The target was a DUF695 domain-containing protein: MLSYLTAQLKYQDMPLALRVRPYAEDDEIWQRLPHLVTLTHTLEEVLSDGMPMPDYNDTLFEFDGDVHDAVLADGEVFLVETFNGRRTYYACVSSTARAEKALQGLISRYATHDLQMGGKRNHAQKFYQRYRQDFKWPIAGDT

The starting design was a 73-residue minibinder: MYKRKNMTHLFKQHNEYGTDVVIFVVDYDEDDEELVNNVVAEAKKIKEDEGVDVIVFVFDEDDKLLKIYKFLN

This is the structural model for those sequences.
């Protein structure tokens, strides 16, 4: 991911951390990658505010990269949300079946992680746009 | 479906060398005349102190873009 945005803000008096890949206003990606797939990691070592403990968070660097890599054959992760003891990866994909198979392989490799898949067909664009409407990050190319 | 109200928040844009741009998002509030002025002052300070580009987007109550301030190096 060559360029991305990060933010840390407060929601319900707790920190919310975002990492997002912004898209252009009329981006064609949603025609190629219309489906939403998610992976939610229930974090094992968290502070009272729900953020991962720093040393523990450092140990997640390789897993984070592996989640991105597992999706790349069929799509891309566009949002990573950390809130209240959970980190959720949101991906837009061309095939839910293939993406879920890749993520299931990852779940098997990381047996010590509490991981849950989810998703919704044809919902990637709607989810991205709704989330962006709430947080108003700039579209690709506007900075 | 919860909408933010009267919130200011900040995004950082990253490239391969680190933080490239700091971006403020400001929801205009007619009852807080100092809000935009305070954010603009902070943006100028960040640009001067850290040497990064800073952009401020100001939106009205209908989430329409009212104004952009740019503090570029």
């Amino acid at each position: 991911m060559l360029s991305y945005l990060t933010a840390q803000l407060k929601y319900q008096d707790m920190p919310l951390a975002l990492r997002v890949r912004p898209y252009a206003e009329d981006d064609e990606i949603w025609q190629r990658l219309p489906h939403l797939v998610t992976l939610t990691h229930t974090l094992e070592e968290v502070l009272s505010d729900g953020m991962p403990m720093p040393d523990y968070n450092d140990t997640l660097f390789e897993f984070d990269g592996d989640v991105h890599d597992a999706v790349l054959a069929d799509g891309e992760v566009f949002l990573v949300e950390t809130f209240n003891g959970r980190r959720t990866y949101y991906a837009c994909v061309s095939s839910t079946a293939r993406a879920e198979k890749a993520l299931q392989g990852l779940i098997s490799r990381y047996a010590t992680h509490d991981l849950q898949m989810g998703g919704k067909r044809n919902h990637a664009q709607k989810f991205y746009q709704r989330y962006r409407q709430d947080f108003k990050w700039p579209i690709a190319g506007d900075t | 479906m919860y909408k933010r109200k009267n919130m200011t928040h900040l995004f950082k844009q990253h490239n391969e060398y680190g933080t490239d741009v700091v971006i403020f998002v400001v929801d205009y509030d007619e009852d807080d005349e100092e809000l935009v002025n305070n954010v603009v002052a902070e943006a100028k300070k960040i640009k001067e102190d850290e040497g990064v580009d800073v952009i401020v987007f100001v939106f009205d109550e209908d989430d329409k873009l009212l104004k952009i301030y740019k503090f570029l190096n």

The site combined an exposed strand of the target with its C-terminal region. The binder's first strand paired with the backbone of target Y4 and T6, laying side chains against target L5, A7, L9, F135 and W137. Its second and third strands met the target's tail at K136, P138 and T143. All structures and outcomes were computed, and none was measured at the bench. Each round altered the best design so far, called the template.

Round 1 combined K5R, in the binder's N-terminal loop, with L10V, in its first strand. The model judged the pair more likely to bind, and both were kept. Binder R5 grazed target K136, where lysine had no steady partner, while position 10 stayed at the fringe of target T6 and A7. These faint contacts did not explain the gain.

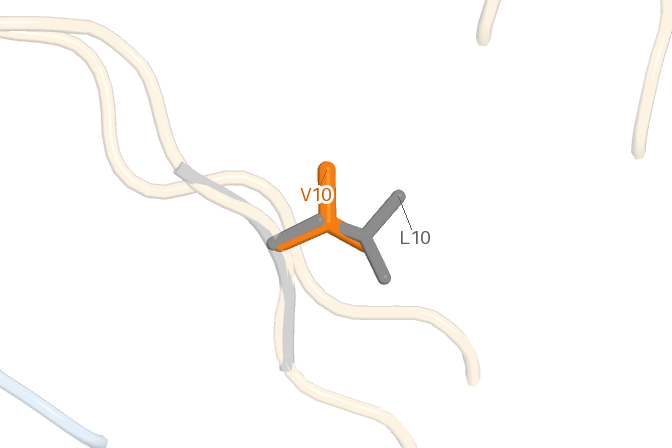
The L10V change, with the old side chain gray and the new one orange; target residues, blue in other close-ups, are too distant to appear. Each close-up shows one of several predicted models, with close polar atoms joined by dashes; some don't hold up in repeat predictions, and the text doesn't count them.

Round 2 made Q13L in the first strand, and predicted binding became less likely. Leucine still lay against target L5 and T143, but could not reproduce glutamine's hydrogen bond to T143, suggesting that the polar tip mattered. Binder M1 also lost contact with target Y131.

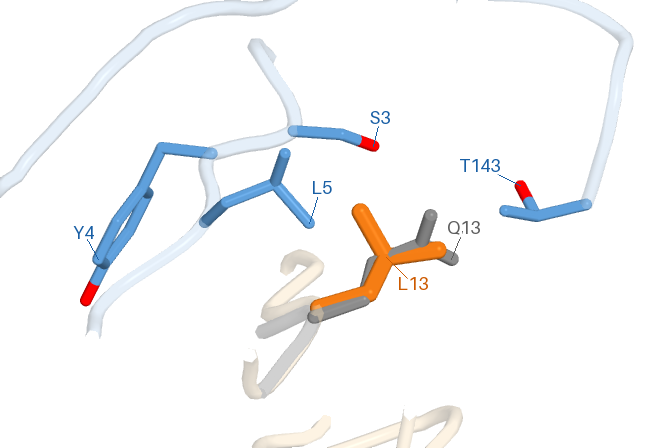
Q13L beside target S3, Y4, L5 and T143.

In round 3, the loop change N6D raised the modelled likelihood of binding and entered the template. Asparagine had made no lasting contact, whereas aspartate paired its backbone with that of target K10. Binder R4 and R5 gained hydrogen bonds to the backbones of target Q12 and D134, respectively, although binder M1 left target Y131. Since the new bonds did not use the carboxylate, the benefit probably came from a repositioned loop.

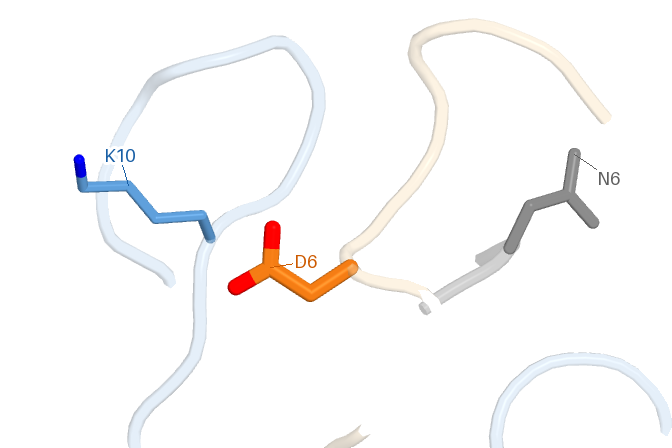
N6D near target K10, with the old binder laid onto the new pose.

Round 4 paired R4Y in the loop with V21A in the second strand. By the model, this design was less likely to bind. Binder R4 had contacted target Y11, bonded to the backbone of target Q12 and formed a salt bridge with target D134; neutral tyrosine merely brushed D134. Binder R5 lost contacts too, and alanine gave up valine's light touch on target T143. The loop losses seemed the likelier cause, though the changes were not separated.

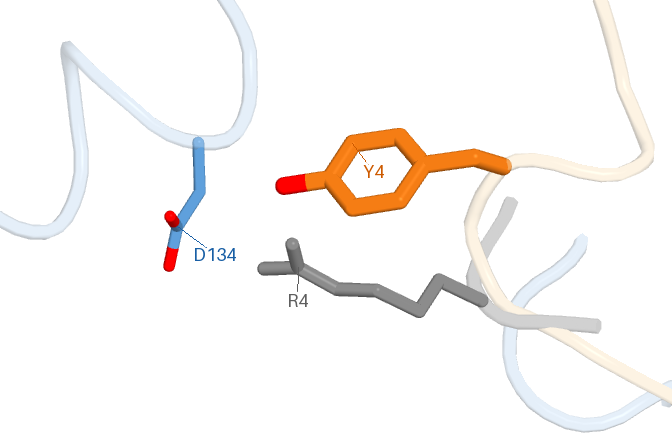
R4Y near target D134, with the old binder superimposed on the new pose.

Round 5 tried F11W in the first strand, which lowered the predicted chance of binding. Phenylalanine had nestled among target L5, A7, F135 and W137. Tryptophan reached further, to target L18 and V20, and hydrogen-bonded to the backbone of target F135, but binder F57 came away from target P138. The larger ring may have gained its contacts at the expense of the neighboring fit.

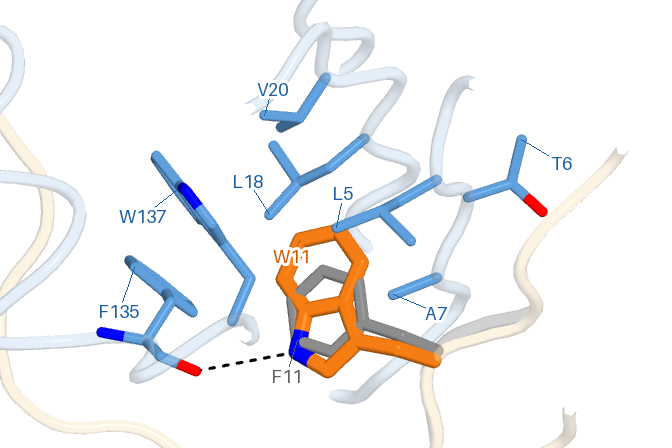
F11W among target L5, T6, A7, L18, V20, F135 and W137.

Round 6 brought two loop changes, M1Q and D6L, and the model rated binding less likely. Position 1 had no stable contact before or after. Leucine at binder position 6 found target F135, but the backbone bond to target K10 vanished, along with those gained by binder R4 and R5 in round 3. A hydrophobic side chain may have drawn the loop out of its favorable arrangement.

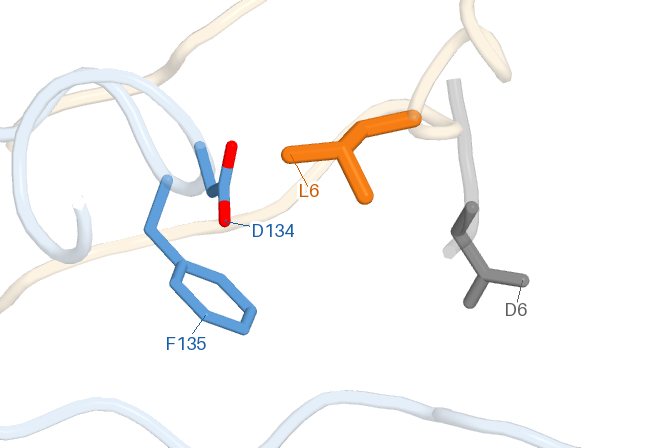
D6L near target D134 and F135, with the old binder laid onto the new pose.

Round 7 placed V25Y in the second strand, making the design far less likely to bind in the prediction. Valine had rested against target K136. With tyrosine, the model could not place the binder reliably, so no new contacts could be read. Perhaps the site had no room for an aromatic ring.

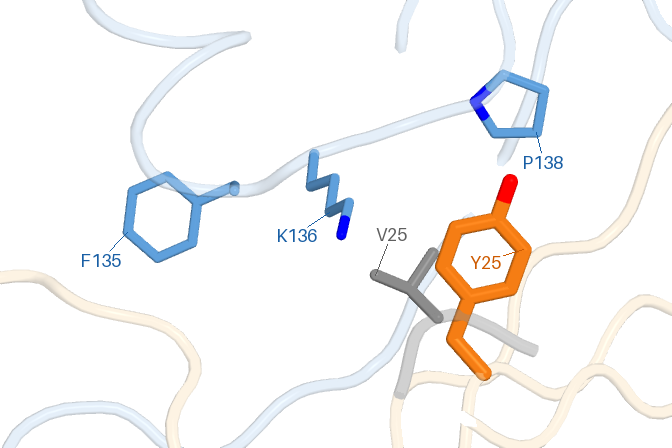
V25Y with target F135, K136 and P138.

Round 8 altered the first strand with H9I and K12R. The result was predicted more likely to bind and became the template. Isoleucine gave up histidine's hydrogen bond to the backbone of target F135 but remained against target L9 and F135, a nonpolar pair that plausibly suited it. Binder position 12 kept its backbone bond to target T6. Nearby, binder R5 reached target L9, and binder D6 gained a bond to the backbone of target K10. Neither change could be credited alone.

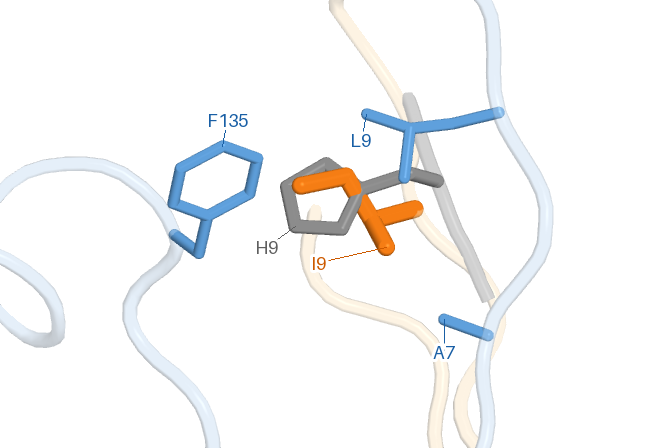
H9I beside target A7, L9 and F135.

Round 9 combined R12V in the first strand with D27F in the second, and the computed likelihood of binding fell sharply. Valine preserved the backbone bond to target T6. Phenylalanine lay against target K136 but could not replace aspartate's salt bridge to it, and binder R4 parted from target Y11 and Q12. Loss of the charge pair was a reasonable explanation, although R12V may have contributed.

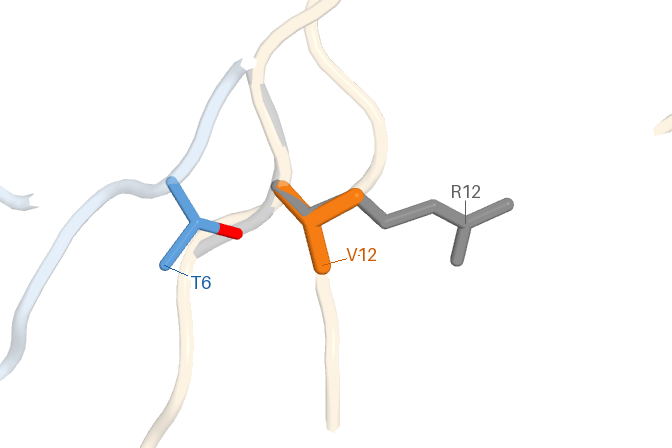
R12V beside target T6.

Round 10 introduced R5E in the loop and F57Y in the third strand. The model found binding more likely, and both were carried forward. Binder R5 had contacted target L9, Y11 and F135 and formed a salt bridge with target D134, but sat near the like charge of target K136. Glutamate stayed against target Y11 and bonded to the backbone of target Q12, while binder R4 left those residues. Binder M1 settled onto target F127, R130 and Y131, and binder K3 moved away from target K136. At binder position 57, firm contact with target P138 gave way to glancing contact with target P138, D142 and T143. A rearranged loop with less repulsion could account for the gain, but neither change was tested alone.

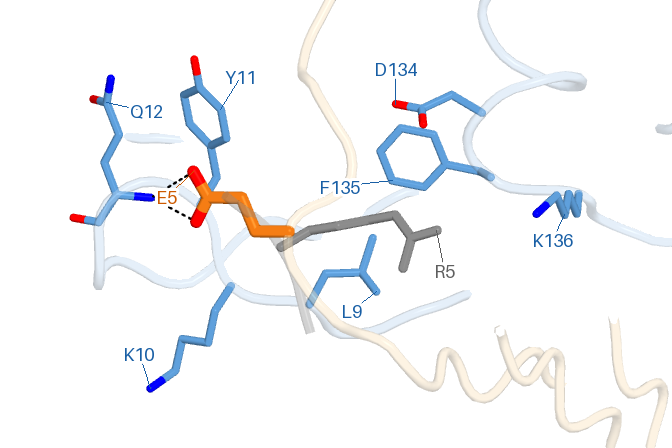
R5E with target L9 through Q12 and D134 through K136.

In round 11, E5K and I9T together left the design far less likely to bind, by the model. Lysine lost glutamate's hold on target Y11 and Q12, and binder Y2 lost its backbone hydrogen bond to target Y131. Threonine, smaller and more polar than isoleucine, only skimmed target A7 and L9 and no longer covered target F135. Either change could have done the damage.

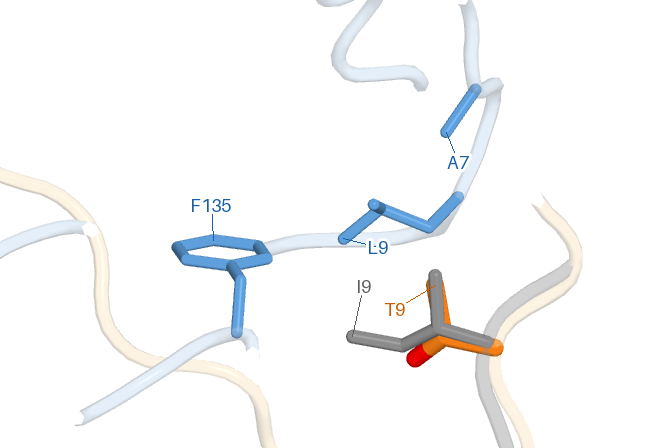
I9T beside target A7, L9 and F135.

Round 12 tested E5Y with Q13S, and predicted binding became much less likely. Tyrosine traded the contacts with target Y11 and Q12 for a faint one with target K10. Serine hydrogen-bonded to target S3, apparently too short to span target L5 and T143 as glutamine had. Binder I23 also lost target T143, although binder Y57 closed onto target P138.

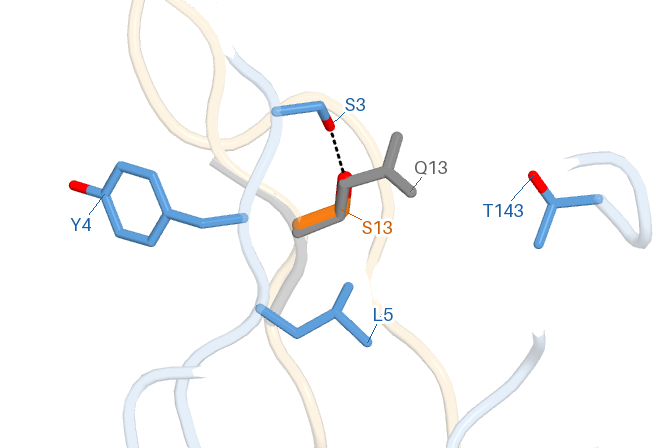
Q13S with target S3, Y4, L5 and T143.

Round 13 made V21F in the second strand, which the model considered less likely to bind. Valine had scarcely reached target T143. Phenylalanine pressed against it, but binder I55 lost its own contact there, so the ring appeared to displace an existing partner.

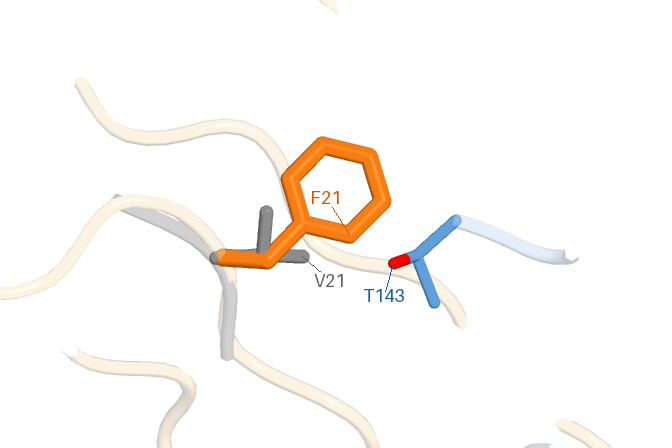
V21F next to target T143.

Round 14 put F11N and Q13N into the first strand, and the modelled chance of binding dropped steeply. Binder F11 had lain against target A7 and W137, and binder Q13 had linked target L5 and T143. The variant gave no dependable pose. Removing a hydrophobic ring while shortening a hydrogen-bonding side chain presumably undermined the strand's fit.

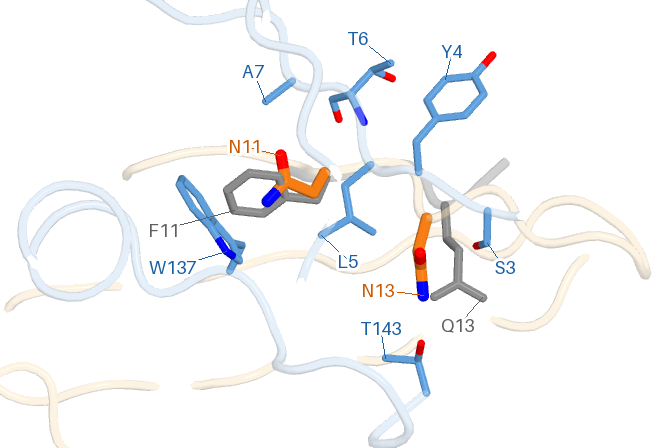
F11N and Q13N near target S3 through A7, W137 and T143, with the variant laid onto the earlier design's pose.

Round 15 made the single loop change R4V, and binding was computed to be far less likely. Valine still touched target D134 and F135 but lacked arginine's hydrogen bonds to D134. Binder Y2 lost its backbone bond to target Y131, while gaining a hydrogen bond to target E81 and packing against target Y131 and F135. Arginine's bonds thus seemed to outweigh its closeness to the positive charge of target K136.

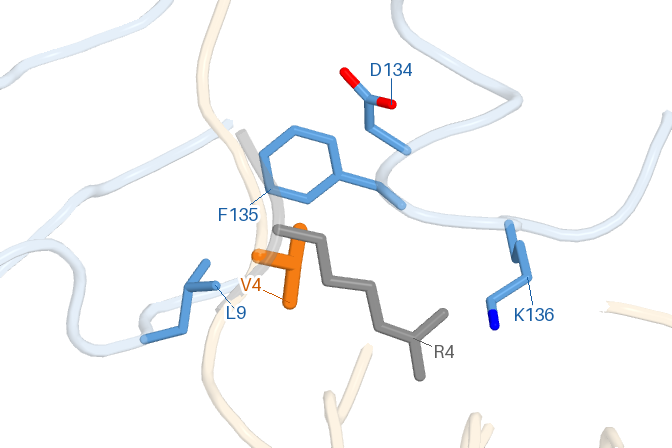
R4V among target L9, D134, F135 and K136.

Round 16 combined the loop changes Y2F and D63N. The model found the design about as likely to bind, and the template stood. Phenylalanine kept tyrosine's contacts with target Y11, L16, E81 and F83, without the backbone bond to target Y131. Asparagine replaced the salt bridge to target K136 with a hydrogen bond. These conservative changes apparently preserved enough of the interface.

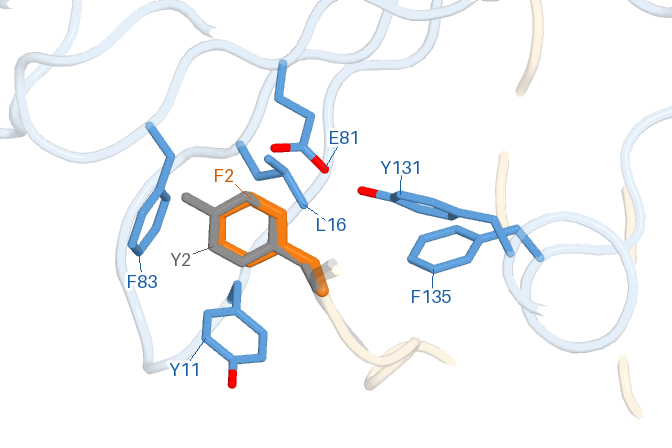
Y2F among target Y11, L16, E81, F83, Y131 and F135.

The best design was the template from round 10, predicted far more likely to bind than the start. It carried K5E, N6D, H9I, L10V, K12R and F57Y: MYKREDMTIVFRQHNEYGTDVVIFVVDYDEDDEELVNNVVAEAKKIKEDEGVDVIVYVFDEDDKLLKIYKFLN

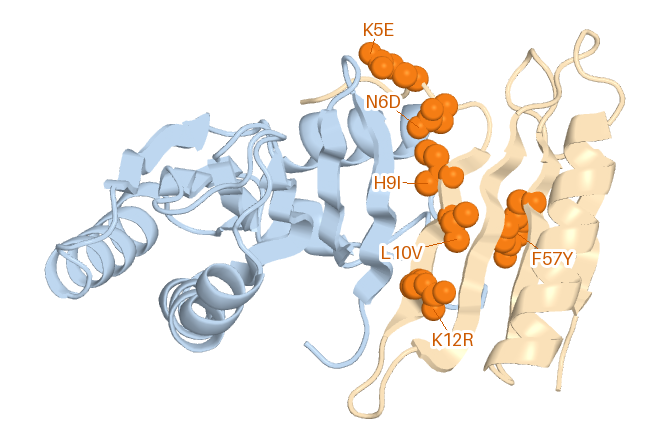
The final complex, with the target pale blue, the binder pale orange and the side chains that differ from the start as orange spheres.

Overall, the predictions favored a binder strand paired with target T6 and Y4 through the backbone of binder positions 12 and 14. Along it they favored nonpolar isoleucine at 9, against target L9 and F135; phenylalanine at 11, against target A7 and W137; and glutamine at 13, long and polar enough to bond to target T143. Around target K136, they favored compact binder V25 and acidic D27, with an amide apparently tolerated at 63.

In the binder's N-terminal loop, the preferred combination was M1 against the target helix, an aromatic ring at 2, arginine at 4 for target D134, glutamate at 5 and aspartate at 6, although D6 was no longer among the final contacts. The preferences at binder positions 1, 2, 5, 9, 27 and 63 rested on paired changes and were less certain. The predictions argued against extra bulk at binder positions 11, 21 and 25, and against exchanging the polar interactions at 4, 6, 13 and 27 for hydrophobic contact alone.